The target is the toxin RelE3 from Bacteroidota.

Target sequence: MTIEFDKSFAKSLDKIKNKSLYAKIEKLILELEKSDSIQDLASIKKLTGFKSYYRIRIGEYRIGLEKINENTFRFLIVAHRKDIYKLFP

Starting nanobody, numbered sequentially along the chain: QVQLVESGGGVVQPGRSLRLSCAASGFVFAIRDTGWYRQAPGKQRELVARISFVDGTTNYADSVKGRFTISRDNSKNTMYLQMNSLKPEDTAVYYCAARLPGADDDDYDHWGQGTQVTVSS

This is the structural model for those sequences.
């Protein structure tokens, strides 16, 4: 499956000075690119009340993403679990 | 299998152009700062050009400004260096490198094997 990256994701990731998180996000992206379905990822949830928005849990952080089509997801933001619902959707 | 593979080096006359490519596998350029470094015989490795993952901001060594252009195609996990108006002083082995965001400027964790560029008449 194809993963796209919005500039807002790059900006939010850059603000987080956590090398371990960056490495974990990289592994996640590689796994998703090999996967046929986003549902194979146990840490993903579809956001209630939205057609195309999903959230991935990674430690204390959350990634907000948008389904573009059946094979393409766009990463929009990463934030701490305490902050994500203020920023995403 | 984490790899950076450079290509496009060669022997050219002064004033000519070359385009270097760096293909990555086993990691993601889209979330990394990446760059080109070079090392001439008997000299220290030096920065040539760097591109930031955050906003695509580029930095160039003064010796190559206006002649070299770094670019990146994240969909192909590939980085490029367009080298125009080549000079004998550009003769070196050229390396691509990648680092995670927030790393120190000299804290690159992946390096290619290098490609030779030779500029001579």
């Amino acid at each position: 499956m194809t993963i796209e990256f919005d500039k807002s994701f790059a900006k939010s990731l850059d603000k987080i000075k956590n090398k371990s998180l960056y490495a974990k996000i990289e592994k996640l992206i590689l796994e998703l690119e090999k996967s046929d379905s986003i549902q194979d990822l146990a840490s993903i949830k579809k956001l209630t009340g939205f057609k195309s928005y999903y959230r991935i849990r990674i430690g204390e952080y959350r990634i907000g993403l948008e389904k573009i089509n059946e094979n393409t997801f766009r990463f929009l933001i990463v934030a701490h679990r305490k902050d994500i619902y203020k920023l995403f959707p | 299998q984490v790899q950076l593979v450079e290509s496009g080096g060669g022997v050219v006359q002064p004033g000519r152009s070359l385009r270097l490519s760096c293909a990555a596998s086993g990691f993601v350029f889209a979330i990394r700062d990446t760059g080109w470094y070079r090392q001439a015989p008997g000299k220290q490795r030096e920065l040539v050009a760097r591109i930031s993952f955050v906003d695509g901001t580029t930095n160039y060594a003064d010796s190559v400004k206006g002649r070299f252009t770094i670019s990146r195609d994240n969909s192909k996990n590939t980085m490029y260096l367009q080298m125009n108006s080549l000079k004998p002083e550009d003769t070196a082995v050229y390396y691509c490198a990648a680092r995670l965001p927030g790393a120190d400027d000299d804290d690159y964790d992946h390096w290619g094997q290098g490609t030779q560029v030779t500029v001579s008449s």

All structures and binding changes described here are computational predictions, not experimental observations.

The first mutant, p.Phe27Ala/p.Val28Tyr, alters the binder's CDR1. Phe27 rests against target Glu26, while Val28 contacts target Glu26, Ile29 and Leu30 and forms a backbone hydrogen bond to that glutamate. The pair is predicted to be detrimental to binding. No reliable complex emerges, leaving the cause open.

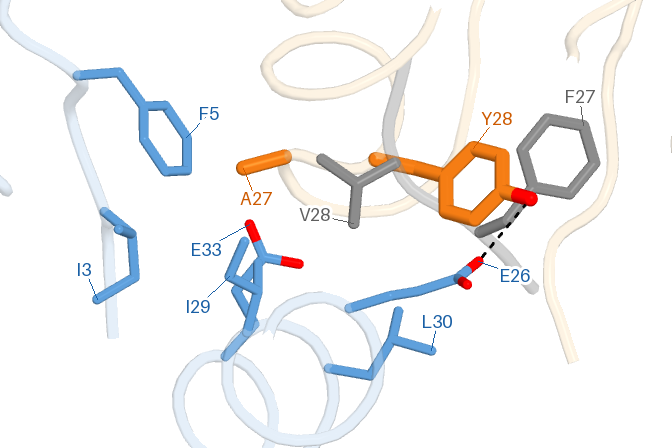
Substitutions p.Phe27Ala/p.Val28Tyr near target Glu26, Ile29 and Leu30, with old side chains gray, new ones orange and target residues blue. Throughout, dashed lines are the polar contacts of just the one model drawn; the discussion ignores those that don't recur across predictions.

Also made from the starting design, p.Val28Phe/p.Leu100Pro replaces the same valine and a CDR3 leucine lying against target Tyr22. Predicted binding improves, and this mutant becomes the baseline. Phe28 loses the hydrogen bond but contacts target Phe5, Ile29, Leu30 and Glu33. Pro100 stays against target Tyr22, and binder Ile31 gains contacts with target Phe5 and Tyr22. Proline may stiffen CDR3, although neither substitution is tested alone.

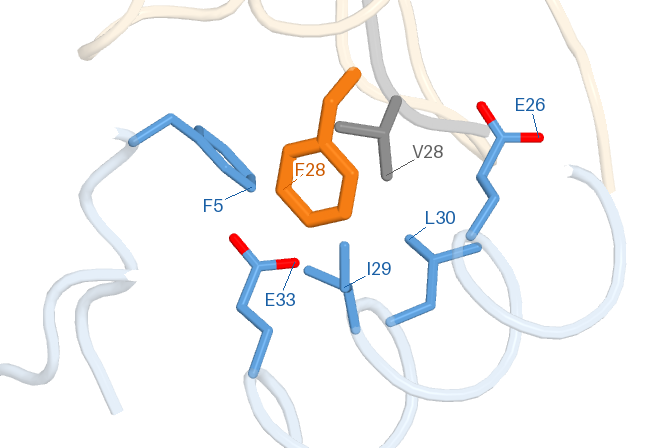
Substitution p.Val28Phe beside target Phe5, Ile29, Leu30 and Glu33.

In CDR1, p.Ile31Leu/p.Thr34Met changes an isoleucine that contacts target Phe5, Phe9, Leu13 and Tyr22, with a backbone hydrogen bond to the tyrosine, and a threonine without persistent target contacts. In silico, the pair should lower affinity, and it is set aside. The binder's placement is too uncertain to explain why.

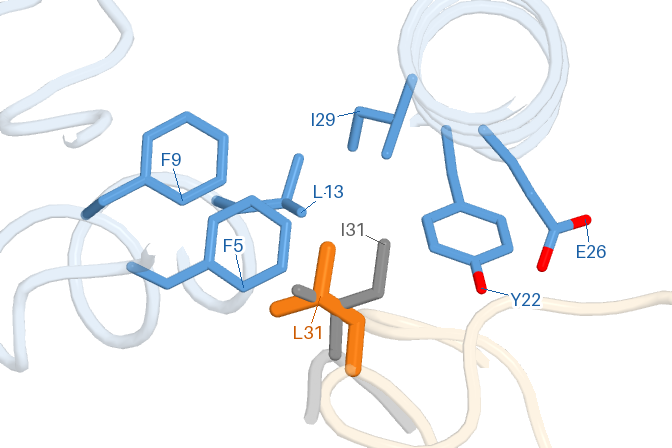
Substitution p.Ile31Leu among target Phe5, Phe9, Leu13 and Tyr22.

The mutant p.Phe28Val/p.Thr34Met combines the same threonine substitution with a return to valine where Phe28 meets target Phe5, Ile29, Leu30 and Glu33. It makes computed binding stronger and becomes the baseline. Val28 regains its backbone hydrogen bond to target Glu26, and binder Pro101 reaches target Leu13, although the bond to target Tyr22 disappears. Valine may fit this helix better, but Met34, which makes no lasting target contact, could contribute indirectly.

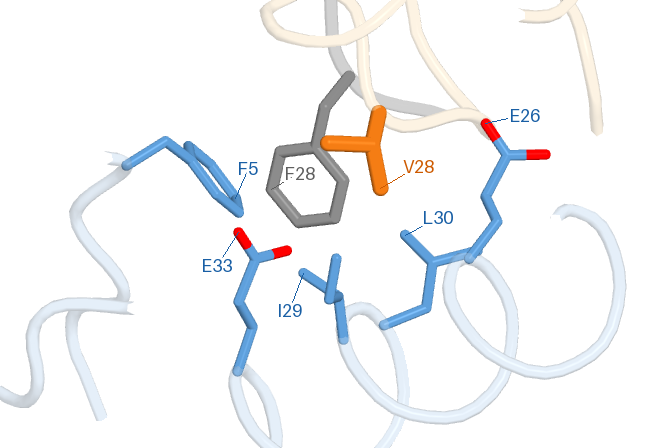
Substitution p.Phe28Val beside target Phe5, Glu26, Ile29 and Leu30.

With p.Phe53Thr/p.Gly102Ile, CDR2 exchanges a ring lying on target Ala10 and Asp14, and CDR3 a glycine grazing target Asp14 and Lys17. The predicted verdict is strongly detrimental. Ile102 contacts target Lys17, Asn18 and Lys19, but Thr53 scarcely reaches target Ala10, and binder Pro101 leaves target Leu13. Contacts with polar residues probably compensate poorly for lost hydrophobic packing.

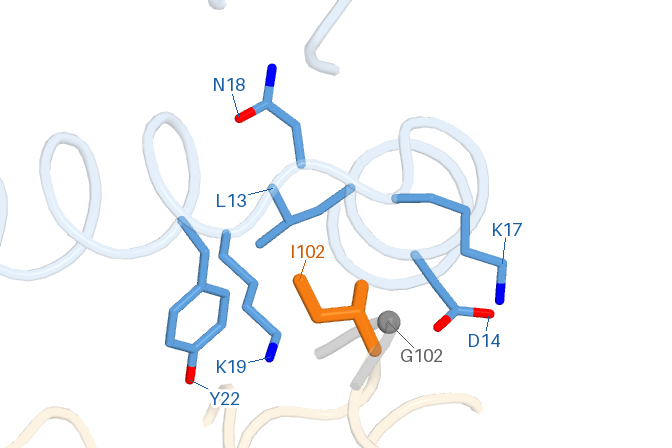
Substitution p.Gly102Ile near target Lys17, Asn18 and Lys19.

The pair p.Arg32Tyr/p.Pro101Leu replaces a CDR1 arginine salt-bridged to target Glu26 and a CDR3 proline against target Leu13 and Tyr22. It is predicted to be highly unfavorable for binding. Tyr32 hydrogen-bonds to target Glu26, and Leu101 adds target Asp14 to the proline's partners, but binder Ile31 and Phe53 lose target Leu13 and Asp14, respectively. A neutral hydrogen bond may be an inadequate replacement for the charge pair.

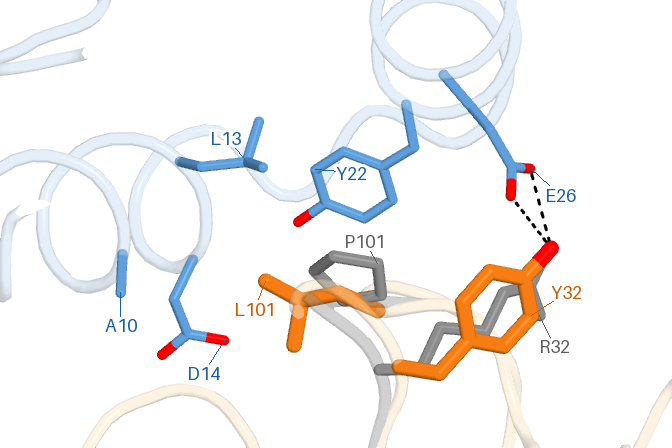
Substitutions p.Arg32Tyr/p.Pro101Leu with target Leu13, Asp14, Tyr22 and Glu26.

In p.Ile31Lys/p.Phe53Arg, positive charges replace the side chains covering target Phe5 and Leu13, and target Ala10 and Asp14, respectively. When they enter the baseline, modelled binding is greatly weakened. There is no dependable structure, but burying charge against nonpolar surface is plausibly costly.

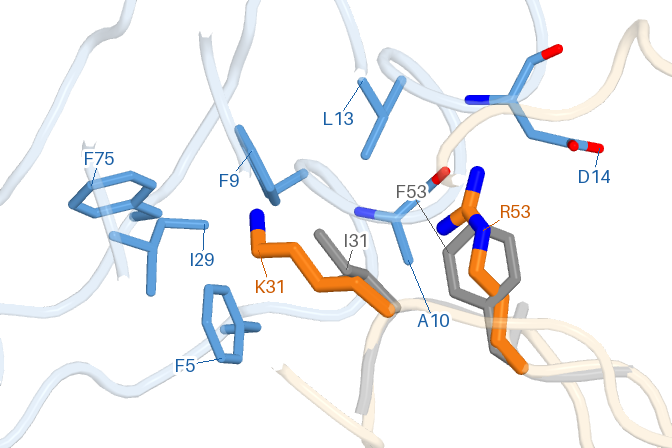
The p.Ile31Lys/p.Phe53Arg mutant laid onto the baseline pose, near target Phe5, Ala10, Leu13 and Asp14.

The CDR1 mutant p.Gly26Ala/p.Arg32Gly changes a glycine that brushes target Leu30 and the arginine paired with target Glu26. In silico, affinity should fall sharply. The complex is not confidently modelled, but glycine cannot form the salt bridge, a likely contributor.

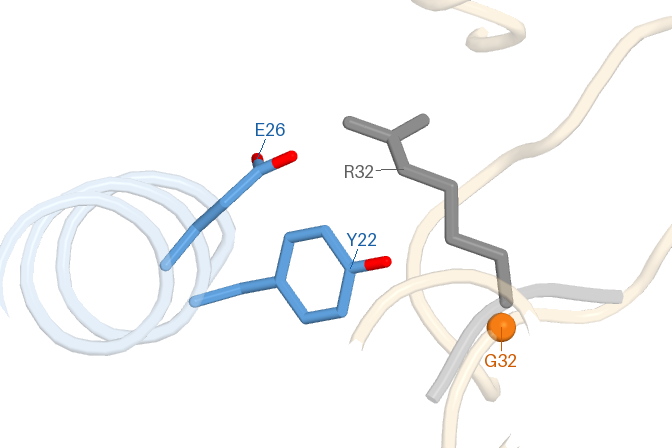
Substitution p.Arg32Gly beside target Tyr22 and Glu26.

Two valines become polar in p.Val28His/p.Val54Gln. Val28 sits against target Phe5, Glu26, Ile29 and Leu30, and Val54, in CDR2, against target Ala10, Lys11 and Asp14. The pair makes predicted binding much weaker. The new contacts are uncertain, though histidine may be ill suited to the largely hydrophobic patch around binder position 28.

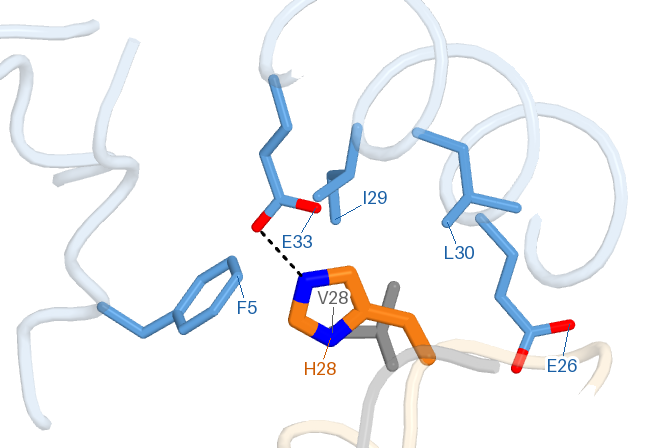
Substitution p.Val28His near target Phe5, Ile29 and Leu30.

Within CDR3, p.Pro101Leu/p.Gly102Ser alters the proline on target Leu13 and Tyr22 and the glycine skimming target Asp14 and Lys17. The computed verdict is markedly detrimental. Ser102 meets target Lys19 and Tyr22, but Leu101 retains only the tyrosine, and binder Asp107 loses its salt bridge to target Lys19. The proline and glycine may together support a loop shape that positions these contacts.

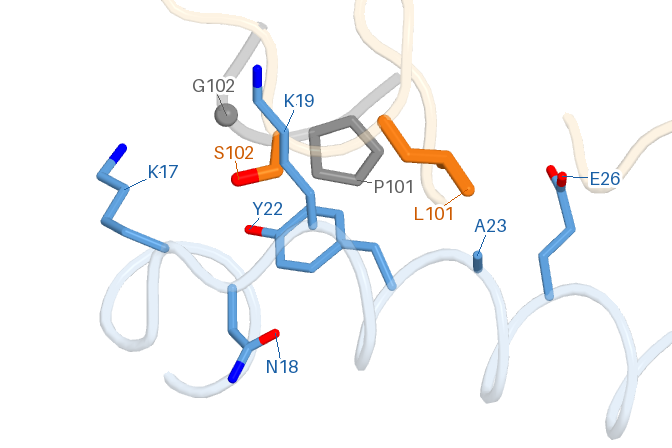
Substitutions p.Pro101Leu/p.Gly102Ser near target Lys19 and Tyr22, with the baseline binder laid onto the new pose.

Large aromatics enter with p.Ile31Tyr/p.Pro101Trp, where the isoleucine touches target Phe5, the proline touches target Tyr22, and both touch target Leu13. They are predicted to be severely detrimental to binding. Crowding around the shared leucine is conceivable, although no trustworthy pose supports this.

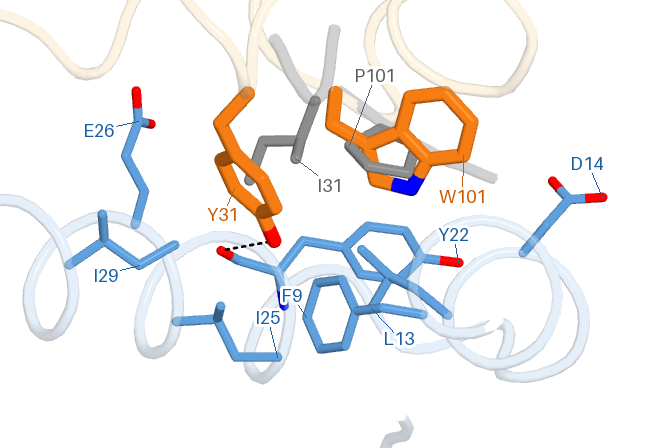
Substitutions p.Ile31Tyr/p.Pro101Trp around target Phe9, Leu13 and Tyr22.

The mutant p.Arg32Ile/p.Phe53Tyr exchanges the arginine bridging to target Glu26 and adds a hydroxyl to the ring on target Ala10 and Asp14. With both introduced, predicted binding is far weaker. The binder cannot be placed reliably, and loss of the charge pair again offers a possible reason.

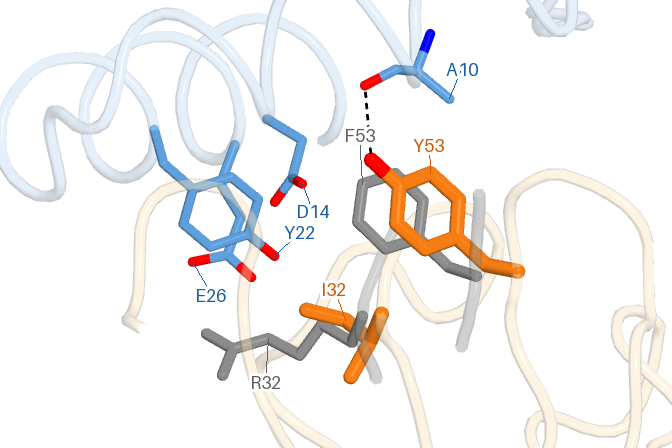
Substitutions p.Arg32Ile/p.Phe53Tyr with target Ala10, Asp14 and Glu26.

With p.Gly26Asn/p.Pro100Asn, asparagines replace the CDR1 glycine at the edge of target Leu30 and a CDR3 proline now only lightly touching target Tyr22. In silico, affinity should be much lower. Asn26 has no lasting target contact, and Asn100 merely grazes target Lys19 and Tyr22. Binder Val28 also leaves target Phe5, and binder Asp107 loses its salt bridge to target Lys19, which suggests that the loops change shape.

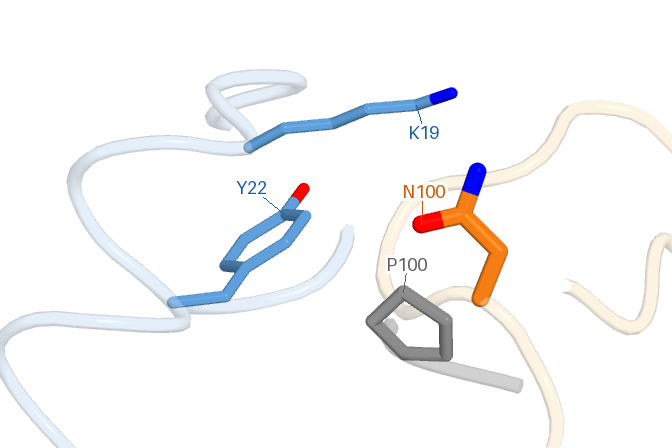
Substitution p.Pro100Asn near target Lys19 and Tyr22.

In p.Arg32Phe/p.Val54Leu, the partner of target Glu26 becomes aromatic, and the valine on target Ala10, Lys11 and Asp14 grows larger. Computed affinity drops steeply. The geometry is unresolved, but every mutant lacking binder Arg32 fares badly, suggesting that the glutamate favors a positive partner.

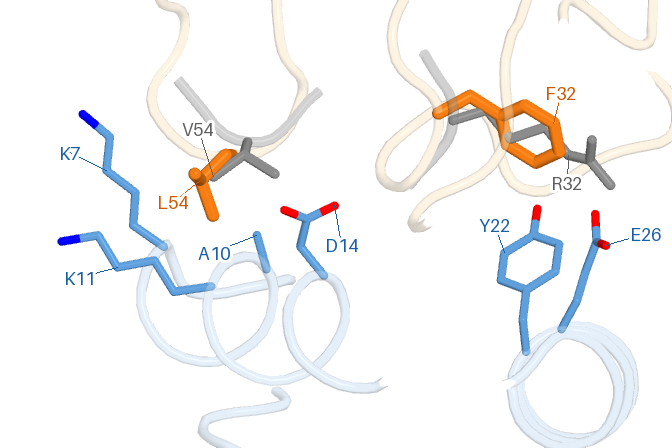
Substitutions p.Arg32Phe/p.Val54Leu with target Ala10, Lys11, Asp14 and Glu26.

The pair p.Val28Arg/p.Pro100Val changes the valine against target Phe5, Glu26, Ile29 and Leu30 and the proline brushing target Tyr22. The predicted verdict is heavily detrimental. No reliable contacts can be assigned, but a long, charged side chain on a mostly nonpolar patch and a less constrained CDR3 are both possible causes.

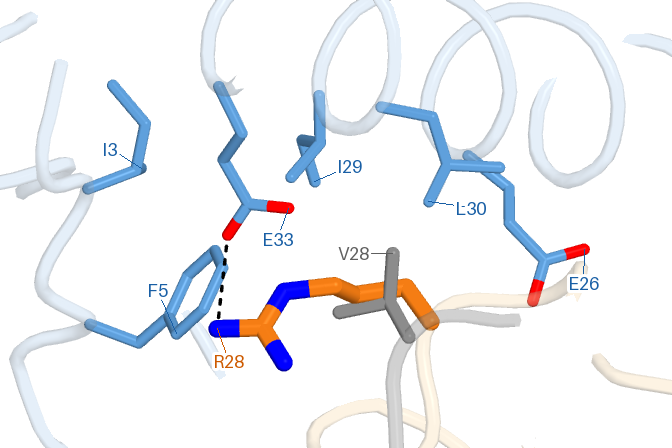
Substitution p.Val28Arg beside target Phe5, Glu26, Ile29 and Leu30.

The same two binder residues change in p.Val28Ile/p.Pro100Leu, which adds a carbon beside target Ile29 and Leu30 and restores the starting leucine near target Tyr22. The pair is predicted to be detrimental to binding. Ile28 keeps all of the valine's contacts, including the backbone hydrogen bond, while Leu100 settles against target Lys19 and binder Pro101 loses target Leu13. A shift in CDR3 may be responsible, although the extra bulk at position 28 cannot be excluded.

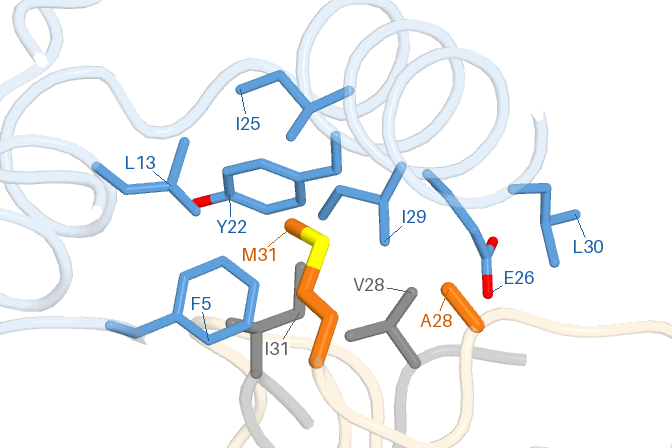
Substitutions p.Val28Ala/p.Ile31Met near target Phe5, Leu13, Ile29 and Leu30.



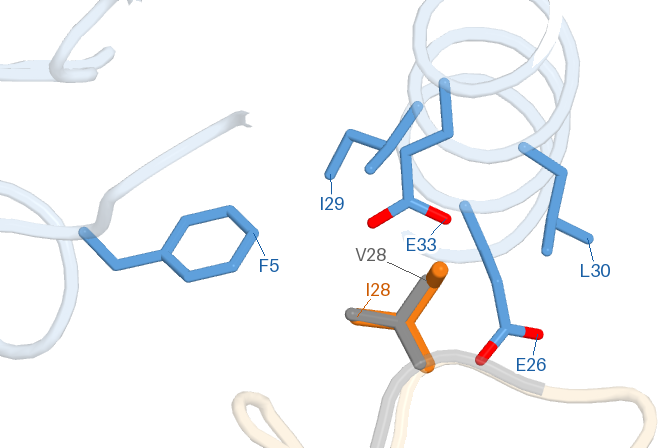
Substitution p.Val28Ile beside target Phe5, Glu26, Ile29 and Leu30.

In p.Ile31Leu/p.Val54Ser, the isoleucine on target Phe5 and Leu13 changes its branching, and the valine on target Ala10, Lys11 and Asp14 becomes small and polar. When the pair is introduced, modelled binding is greatly improved, and this mutant becomes the baseline. Leu31 contacts target Phe9 and Tyr22 as well as Phe5 and Leu13. Ser54 gives up target Lys11 but stays against target Ala10 and hydrogen-bonds to target Asp14. Both changes could contribute, but the earlier Leu31 mutant, which carried Phe28 and Val54, fared worse than its baseline, so any benefit from leucine appears to depend on context. By contrast, p.Val28Ala/p.Ile31Met, made from the same baseline just before p.Val28Ile/p.Pro100Leu, is predicted to bind far more weakly. It yields no dependable complex, but alanine may underfill the patch at target Ile29 and Leu30, and flexible methionine may fit less snugly than a branched side chain.

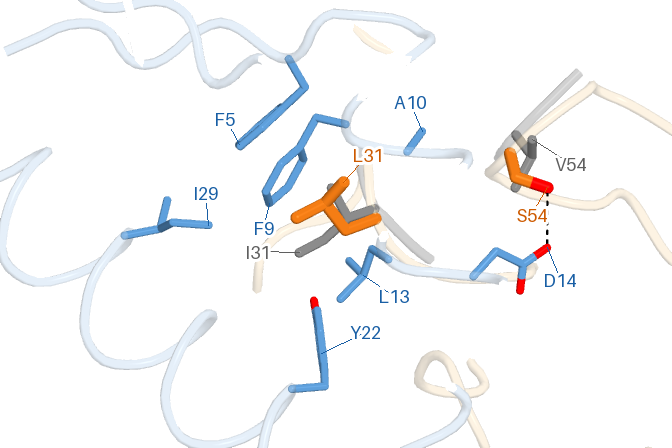
Substitutions p.Ile31Leu/p.Val54Ser with target Phe5, Phe9, Leu13, Asp14 and Tyr22.

The p.Ile31Leu/p.Val54Ser mutant is the best overall. It differs from the start by p.Ile31Leu/p.Thr34Met/p.Val54Ser/p.Leu100Pro, is predicted to bind far better, and has a confidently modelled interface.

Final nanobody: QVQLVESGGGVVQPGRSLRLSCAASGFVFALRDMGWYRQAPGKQRELVARISFSDGTTNYADSVKGRFTISRDNSKNTMYLQMNSLKPEDTAVYYCAARPPGADDDDYDHWGQGTQVTVSS

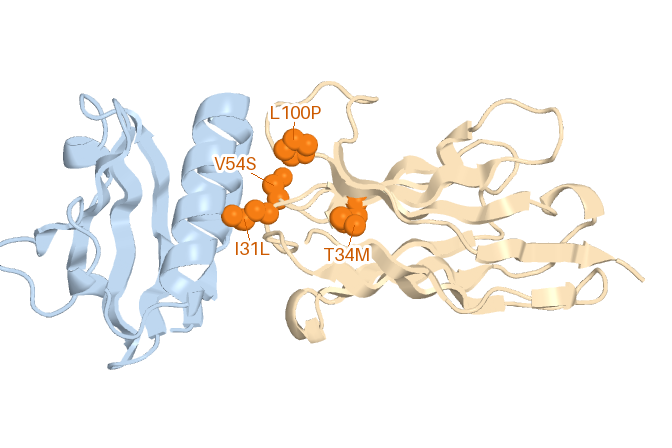
The final complex, with the target pale blue, the binder pale orange and the side chains that differ from the start as orange spheres.

The predictions favor branched aliphatic side chains in CDR1, with Val28 against target Phe5, Ile29 and Leu30, and Leu31 among target Phe5, Phe9, Leu13 and Tyr22. Target Glu26 is best served by a salt bridge from binder Arg32 and a backbone hydrogen bond from Val28. In CDR2, they favor Phe53 over target Ala10, Leu13 and Asp14, beside a small hydrogen-bonding residue, Ser54, for the aspartate. In CDR3, Pro100 and Pro101 cover target Tyr22 and, with Gly102, may position binder Asp107 against target Lys19. Although every substitution is tested in a pair, the predictions disfavor removing Arg32 or Phe53, placing charge or tyrosine at binder positions 28 and 31, enlarging position 54, and replacing Gly26, Pro100, Pro101 or Gly102.